# Fitting a minibinder to a DUF3168 protein

The binder covers a patch of helices, loops and a strand on the DUF3168 domain-containing protein from Nocardioides simplex. The patch combines nonpolar side chains, including a phenylalanine and a proline, with positively charged arginines.

Target sequence: MSDIATLVAFLTGDPLVRVYELNKVPERPEHPYVVLSLSHAAPGPATSDGHKSTPKRIVARAFARTADGLEEVCAALDGRLNGRALPLPDSPVAEFEMSTDVDRDAATTGVLGSLMTYKF

Starting binder, 66 residues: SHPMKREITRLLRLIEEAGRGLPQYKERVEKFRILYEAAMKSNNPRLLSQLIDDFRRFYEFLEAQN

Here is the predicted structure of the unmutated complex.
């Protein structure tokens, strides 16, 4: 089972959160919903003991038709991820990195978006 | 066997039994099997406790649908 599929399962454990993998979003998803992907974060500086890490990043893009719906989904995502052990090998802990508003380059009218990232 | 893993196993069986009568939740039930498999590979008590809470909440949700 891939890490992304496991994380999708982990996030959909809450019945209020509808989560898809990046390449598996249906054509007309019900709102609100979340699109999830993994990427590598930029390498950090070497520590004083010479160890370097290249942390992985959870990229969650939330979409909703209302500001209140967007806020609710983002709060649910943060509650599931920030400071939480993930169901991946070695149970890494995810930490909030950043969020920003997302303007989809899309024909979607009235859809609000937020991008949230977590390092682990 | 690990007591938290035994509890997750018990809860998965309850979820799958309750879900047999609720086909609209079939995909979500299958996702709890994915989480079960991840749980069996872990000895982290924080993760296992969190998953127990998730499994209990979902089982209670399914029972409320009957």
């Amino acid at each position: 089972m891939s890490d992304i599929a496991t994380l999708v399962a982990f996030l959909t454990g809450d019945p209020l959160v509808r989560v898809y993998e990046l390449n598996k979003v249906p054509e007309r998803p019900e709102h609100p919903y979340v699109v999830l992907s993994l990427s590598h974060a930029a390498p950090g500086p070497a520590t004083s003991d010479g160890h370097k890490s290249t942390p992985k990043r959870i990229v969650a893009r939330a979409f909703a038709r209302t500001a209140d719906g967007l806020e609710e989904v983002c709060a649910a995502l943060d509650g599931r991820l920030n400071g939480r052990a993930l169901p991946l090998p070695d149970s890494p802990v995810a930490e909030f990195e950043m969020s920003t508003d997302v303007d989809r380059d899309a024909a979607t009218t009235g859809v609000l978006g937020s991008l949230m990232t977590y390092k682990f | 066997s690990h007591p938290m893993k035994r509890e997750i196993t018990r809860l998965l069986r309850l979820i799958e039994e309750a879900g047999r009568g609720l086909p609209q939740y079939k995909e979500r039930v299958e996702k709890f099997r994915i989480l079960y498999e991840a749980a069996m590979k872990s000895n982290n008590p924080r993760l296992l406790s969190q998953l127990i809470d998730d499994f209990r909440r979902f089982y209670e949700f399914l029972e409320a649908q009957n």

The binder's second helix lies mainly along the target's N-terminal region, around Ala9 and Phe10, while its third helix meets target Arg80 and the stretch from Arg84 to Pro87. All structures and changes in binding described here come from computation, not measurement.

## Trial 1

What does K26R+R46M+N66Q do to the starting design? Binder Arg46 touches target Ala85 and hydrogen-bonds to the Gly83 backbone, while binder Lys26 and Asn66 make no lasting contact.

Result: Computed binding goes up, and this becomes the running best. Met46 rests against target Arg84 and Ala85, and the other two positions stay out of contact. Removing a positive charge beside target Arg84 may help, though this trial alone cannot assign credit.

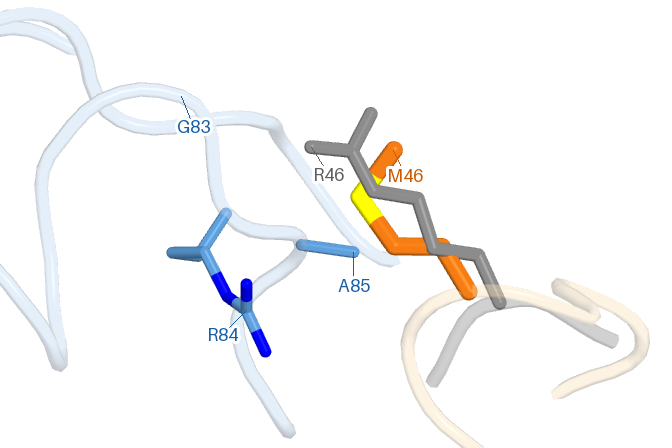
R46M near target Gly83, Arg84 and Ala85, with the old side chain gray, the new one orange and target residues blue. Throughout, dashed lines are the polar contacts of just the one model drawn; a bond that most other predictions lack is treated as absent in the text.

## Trial 2

Binder Lys31 touches target Ala9 and Thr12, binder Leu35 touches target Ala9 and Phe10, and binder Met46 touches target Arg84 and Ala85. How does K31F+L35M+M46T fare?

Result: Computed binding goes down sharply. Phe31 keeps both partners, but Met35 reaches only target Phe10 and Thr46 just grazes target Ala85. Binder Leu51 also loses target Phe10. Looser nonpolar packing may outweigh new polar contacts from binder Gln50 and Asp54.

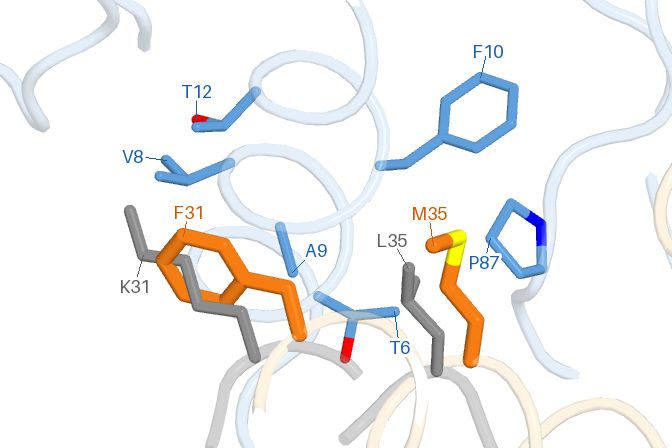
L35M and K31F beside target Ala9, Phe10 and Thr12.

## Trial 3

What follows from S42R+N44K+Q50R? Binder Ser42 hydrogen-bonds to target Ser91, which binder Asn44 also touches. Binder Gln50 lies against target Phe10 and hydrogen-bonds to Arg84.

Result: The combination is computed to be strongly unfavorable, and the binder cannot be placed reliably. Adding three positive charges near a patch bearing arginines may cause repulsion.

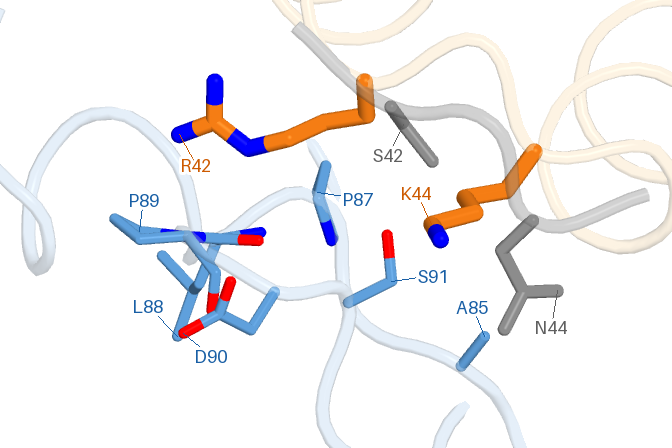
S42R and N44K by the target loop from Pro87 to Ser91.

## Trial 4

Binder Met46 sits against target Arg84 and Ala85. What happens when M46R restores the original residue?

Result: Computed binding goes down, so methionine stays. Arg46 touches target Ala85 and regains its hydrogen bond to the Gly83 backbone. This isolates a benefit of R46M in trial 1, and suggests that the bond does not repay placing a like charge near target Arg84.

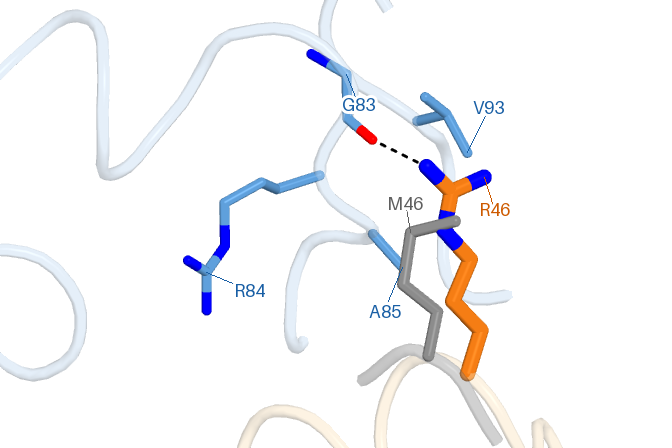
M46R with target Gly83, Arg84 and Ala85.

## Trial 5

How does L35F affect the second helix, where binder Leu35 meets target Ala9 and Phe10?

Result: Computed binding goes down steeply. Phe35 keeps both contacts and adds target Pro87. Other contacts form too, but binder Ile34 loses target Thr6 and Ala9, and binder Leu47 loses target Leu86. The larger ring probably disturbs the fit of its neighbors.

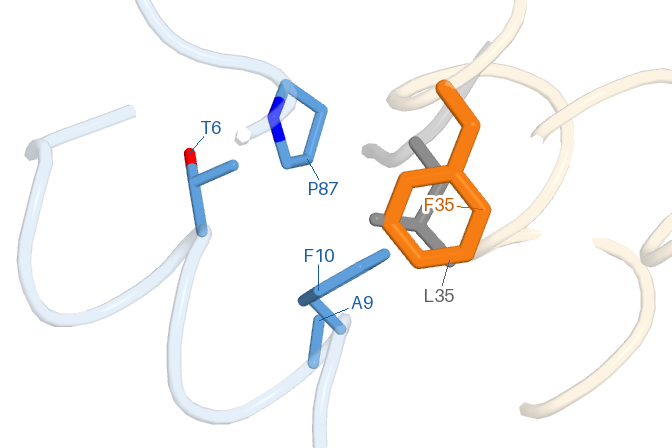
L35F among target Thr6, Ala9, Phe10 and Pro87.

## Trial 6

Binder Asp54 forms a salt bridge, a pairing of opposite charges, with target Arg80. What does D54Y do?

Result: The substitution is computed to be very unfavorable. Tyr54 lies against target Phe10, Gly13 and Arg80 and hydrogen-bonds to the backbone of the first two. Binder Arg28 and Phe32 also gain contacts, yet these apparently cannot replace the close fit of a short, charged aspartate.

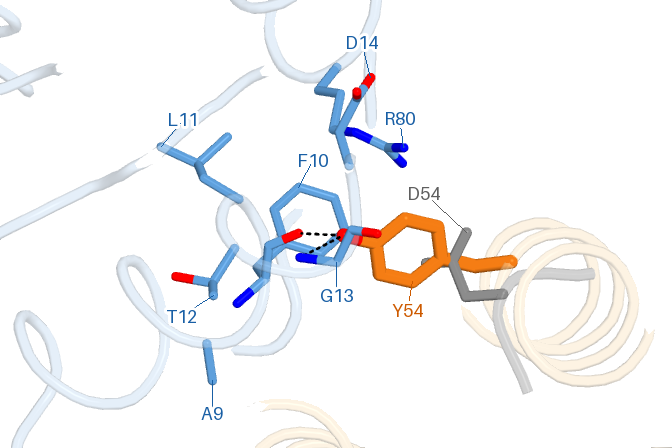
D54Y near target Phe10, Gly13 and Arg80.

## Trial 7

What is the effect of A38T+N44Q+Q50E? Binder Ala38 touches target Pro87, binder Asn44 touches target Ser91, and binder Gln50 spans target Phe10 and Arg84.

Result: Computed binding goes down a long way, with no dependable model of the complex. Branched threonine may crowd target Pro87, or glutamate may suit target Phe10 poorly, but the substitutions cannot be judged separately.

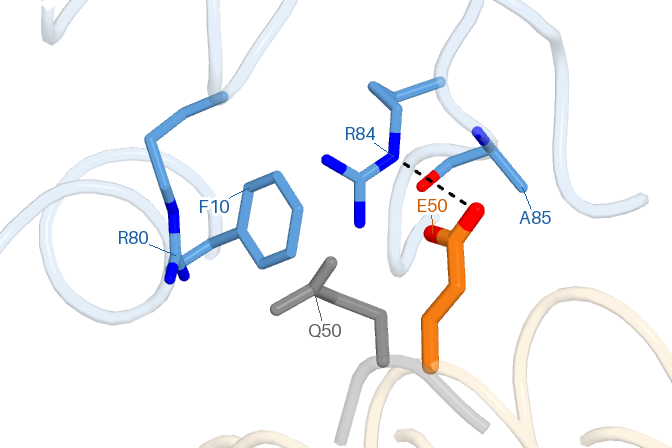
Q50E with target Phe10, Arg80, Arg84 and Ala85.

## Trial 8

Binder Leu51, in the third helix, rests on target Phe10. How does an aromatic ring, L51F, compare?

Result: It is computed to be strongly unfavorable. Phe51 still touches target Phe10 and also reaches Pro87, so the contacts do not explain the loss. The rigid ring may be the wrong shape for this space.

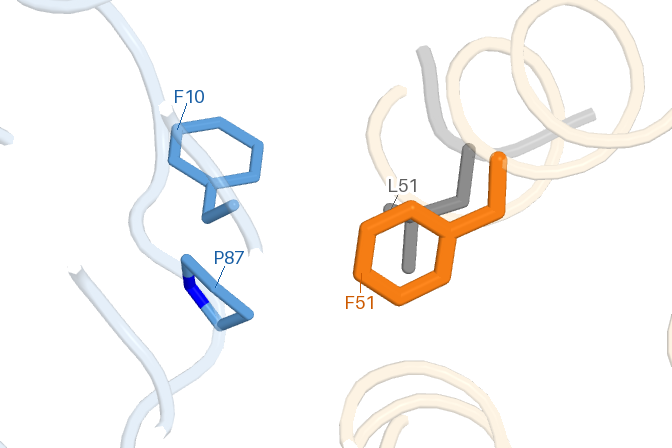
L51F beside target Phe10 and Pro87.

## Trial 9

What does K31E+N44R+Q50A bring? Binder Lys31 lies along target Ala9 and Thr12, binder Asn44 meets target Ser91, and binder Gln50 contacts target Phe10 and Arg84.

Result: Computed binding goes down greatly, and the binder's placement becomes uncertain. Alanine cannot make the glutamine's side-chain hydrogen bond, which may contribute, as may either change in charge.

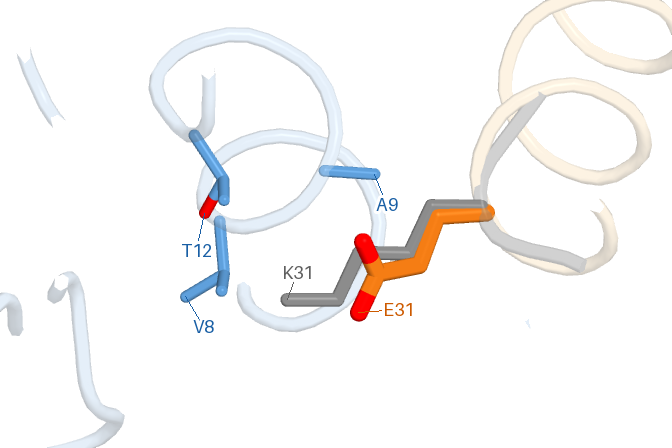
K31E, laid onto the earlier design's pose, near target Val8, Ala9 and Thr12.

## Trial 10

Binder Leu47 nestles against target Ala85, Leu86 and Pro87. How does this site respond to L47H?

Result: Histidine is computed to be highly unfavorable, and no reliable bound arrangement emerges. Its polar ring would probably give up hydrogen bonds to water without finding replacements among these nonpolar side chains.

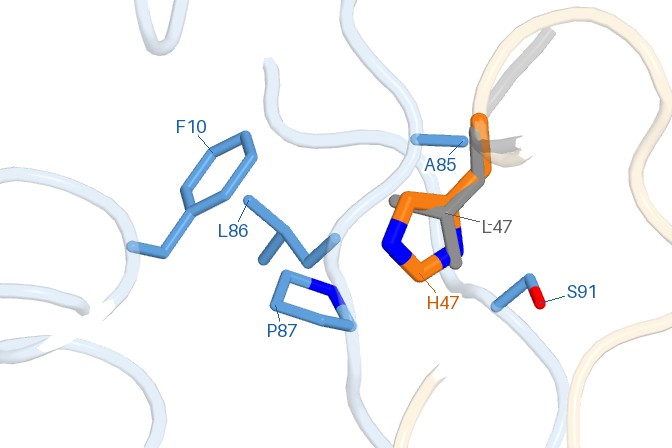
L47H, overlaid on the earlier design's pose, with target Ala85, Leu86 and Pro87.

## Trial 11

What happens with P45A? Binder Pro45 begins the third helix and has no persistent contact with the target.

Result: Computed binding goes up, and P45A joins the running best. Ala45 makes no lasting contact either, so the contacts offer no explanation. Releasing proline's backbone constraint might let the helix settle differently.

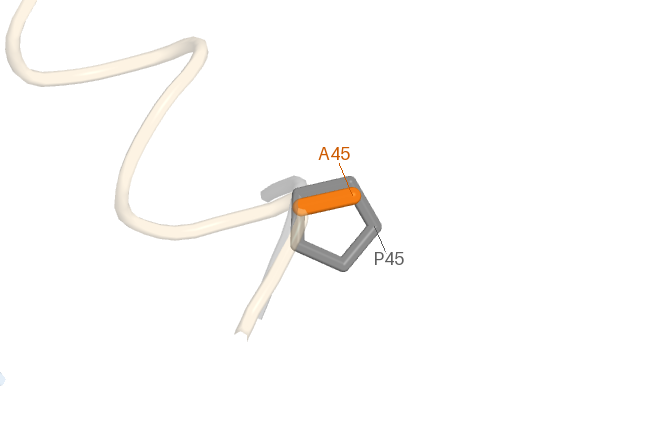
P45A, with no target residue close enough to be drawn.

## Trial 12

Binder Asp54 pairs with target Arg80. What does D54E, one carbon longer with the same charge, do?

Result: Computed binding goes down sharply. Glu54 keeps the salt bridge, while binder Ile34 loses target Thr6. Together with trial 6, this suggests that side-chain length matters here and that charge alone is insufficient.

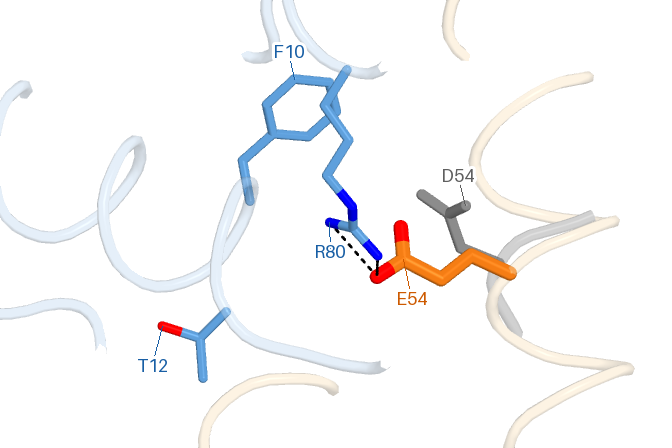
D54E near target Phe10, Thr12 and Arg80.

## Trial 13

How does L35K+M46N+L47A fare? Binder Leu35 covers target Ala9 and Phe10, binder Met46 now touches only target Arg84, and binder Leu47 meets target Ala85, Leu86 and Pro87.

Result: The set is computed to be very unfavorable, leaving the binding geometry unresolved. Replacing two interface leucines, one with a charged side chain and one with a methyl group, plausibly undermines the nonpolar center.

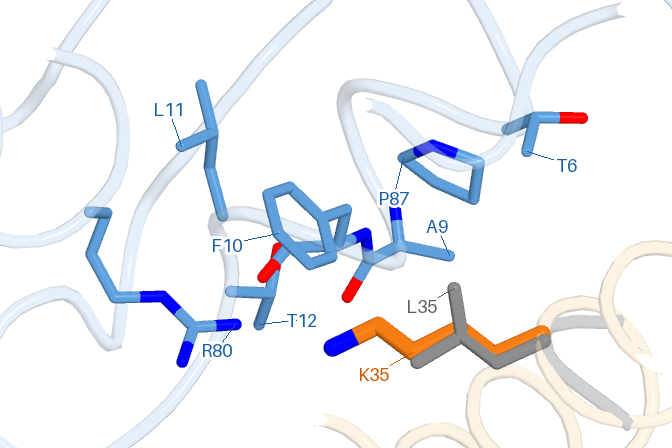
L35K, placed on the earlier design's pose, near target Ala9, Phe10 and Pro87.

## Trial 14

Binder Leu51 touches target Phe10. What comes of the shorter side chain in L51V?

Result: Computed binding goes down. Val51 has no consistent target contact, and binder Leu35 loses target Ala9. Valine seems too short where phenylalanine seemed too bulky, and leucine stays.

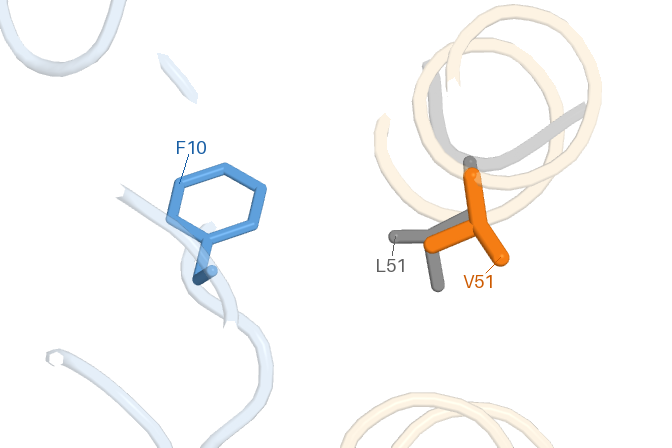
L51V beside target Phe10.

## Trial 15

What does I34Y do where binder Ile34 lies across target Met1, Thr6 and Ala9?

Result: Tyrosine is computed to be strongly unfavorable. It touches only target Met1, suggesting that a long, flat ring cannot follow the target helix as the compact, branched isoleucine does.

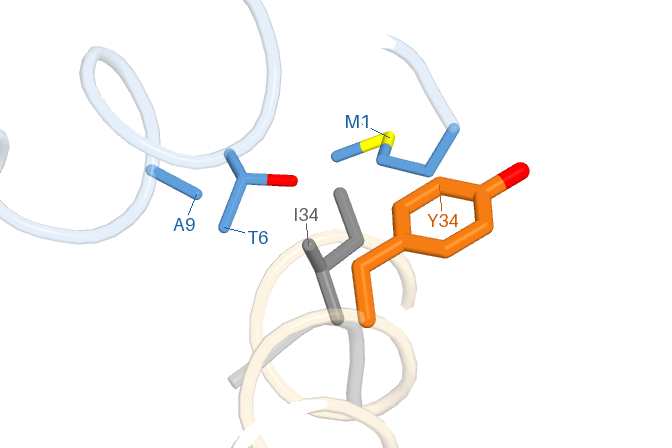
I34Y with target Met1, Thr6 and Ala9.

## Trial 16

Binder Arg28 just brushes target Gly13, binder Lys31 touches target Ala9 and Thr12, and binder Ser42 hydrogen-bonds to target Ser91. What follows from R28L+K31F+S42Q?

Result: Computed binding goes down steeply, and the model gives no trustworthy placement. K31F also appears in trial 2, which makes it a suspect, but in both cases other substitutions could be responsible.

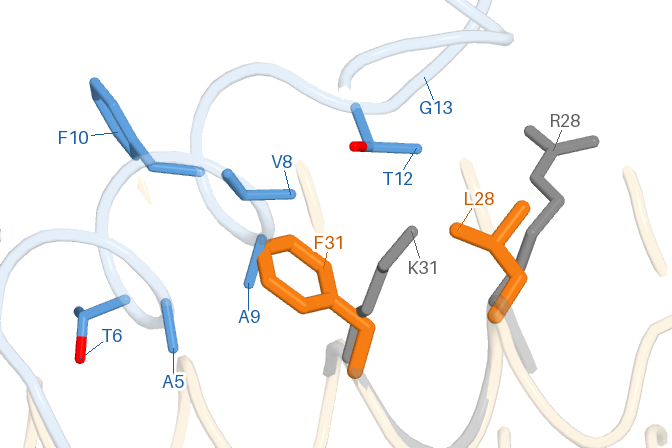
K31F and R28L, laid onto the earlier design's pose, near target Ala9, Thr12 and Gly13.

## Trial 17

Binder Leu47 contacts target Ala85, Leu86 and Pro87. How does the shorter side chain in L47V compare?

Result: It is computed to be favorable and enters the running best. Val47 keeps target Ala85 and Pro87 but no longer reaches Leu86. Binder Ser42 loses its hydrogen bond to target Ser91, and binder Met46 loses target Arg84. These losses do not explain the gain, though valine may seat the helix with less strain.

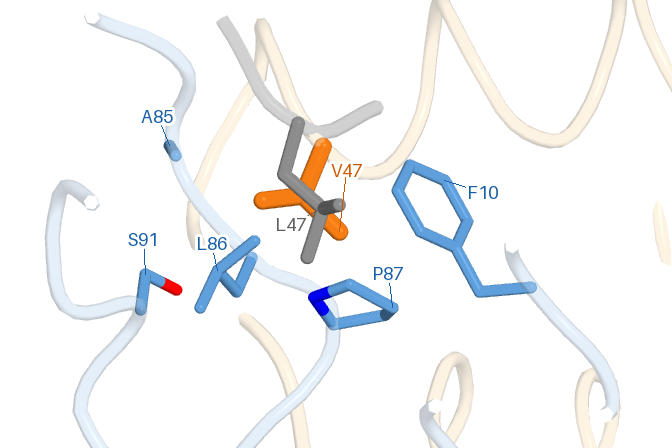
L47V among target Ala85, Leu86, Pro87 and Ser91.

## Trial 18

What does V47A do where binder Val47 meets target Ala85 and Pro87?

Result: Computed binding goes down greatly, and the binder has no well-defined position on the target. A lone methyl group probably leaves too much of this nonpolar site unfilled.

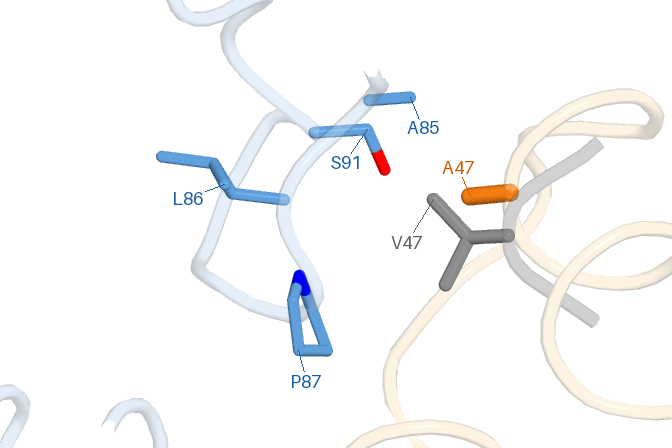
V47A near target Ala85, Leu86 and Pro87.

## Trial 19

Binder Lys31 lies against target Ala9 and Thr12 and now also hydrogen-bonds to that threonine. What is the effect of K31R?

Result: Arginine is computed to be unfavorable, so lysine stays. Arg31 keeps the same partners and the hydrogen bond, and the contacts reveal no cause for the difference.

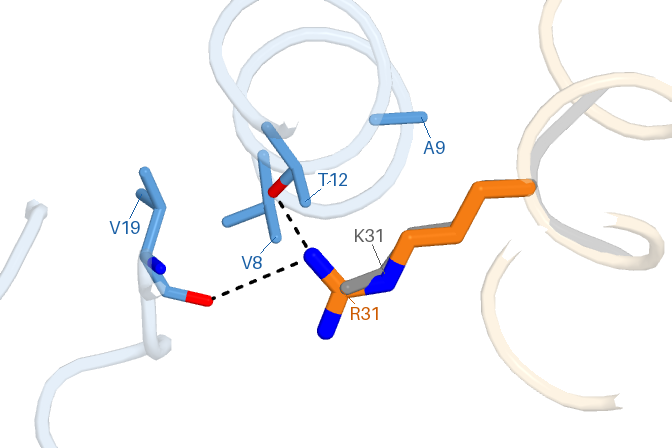
K31R with target Val8, Ala9, Thr12 and Val19.

## What this target wants from a binder

The best design overall comes from trial 17 and carries K26R+P45A+R46M+L47V+N66Q. Its computed binding is far above that of the start, and its interface is predicted with confidence.

Final sequence: SHPMKREITRLLRLIEEAGRGLPQYRERVEKFRILYEAAMKSNNAMVLSQLIDDFRRFYEFLEAQQ

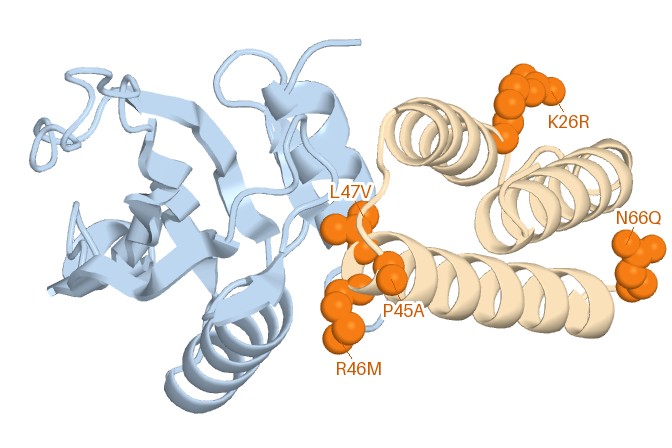
The whole final complex, with the target pale blue, the binder pale orange and side chains that differ from the start as orange spheres.

The predictions favor a nonpolar center of closely sized aliphatic side chains. Binder Ile34 covers target Met1, Thr6 and Ala9, binder Leu35 and Leu51 share target Phe10, and binder Ala38 and Val47 meet target Pro87. At position 47, valine does better than leucine, while alanine and histidine do much worse.

Around this center, the predictions favor binder Lys31 against target Thr12 and the short, acidic Asp54 against target Arg80. Binder Gln50 hydrogen-bonds to target Arg84 and binder Asn44 touches target Ser91, though neither is tested alone. At the start of the third helix, alanine is preferred to proline at 45 and methionine to arginine at 46. K26R and N66Q are carried along with no demonstrated benefit of their own.

The predictions argue against the aromatic rings tried at binder positions 34, 35, 51 and 54, against shortening Leu51, and against assuming that a swap of like charge is harmless. They favor side chains that match each site in size and shape, even when a bulkier one would touch more of the target.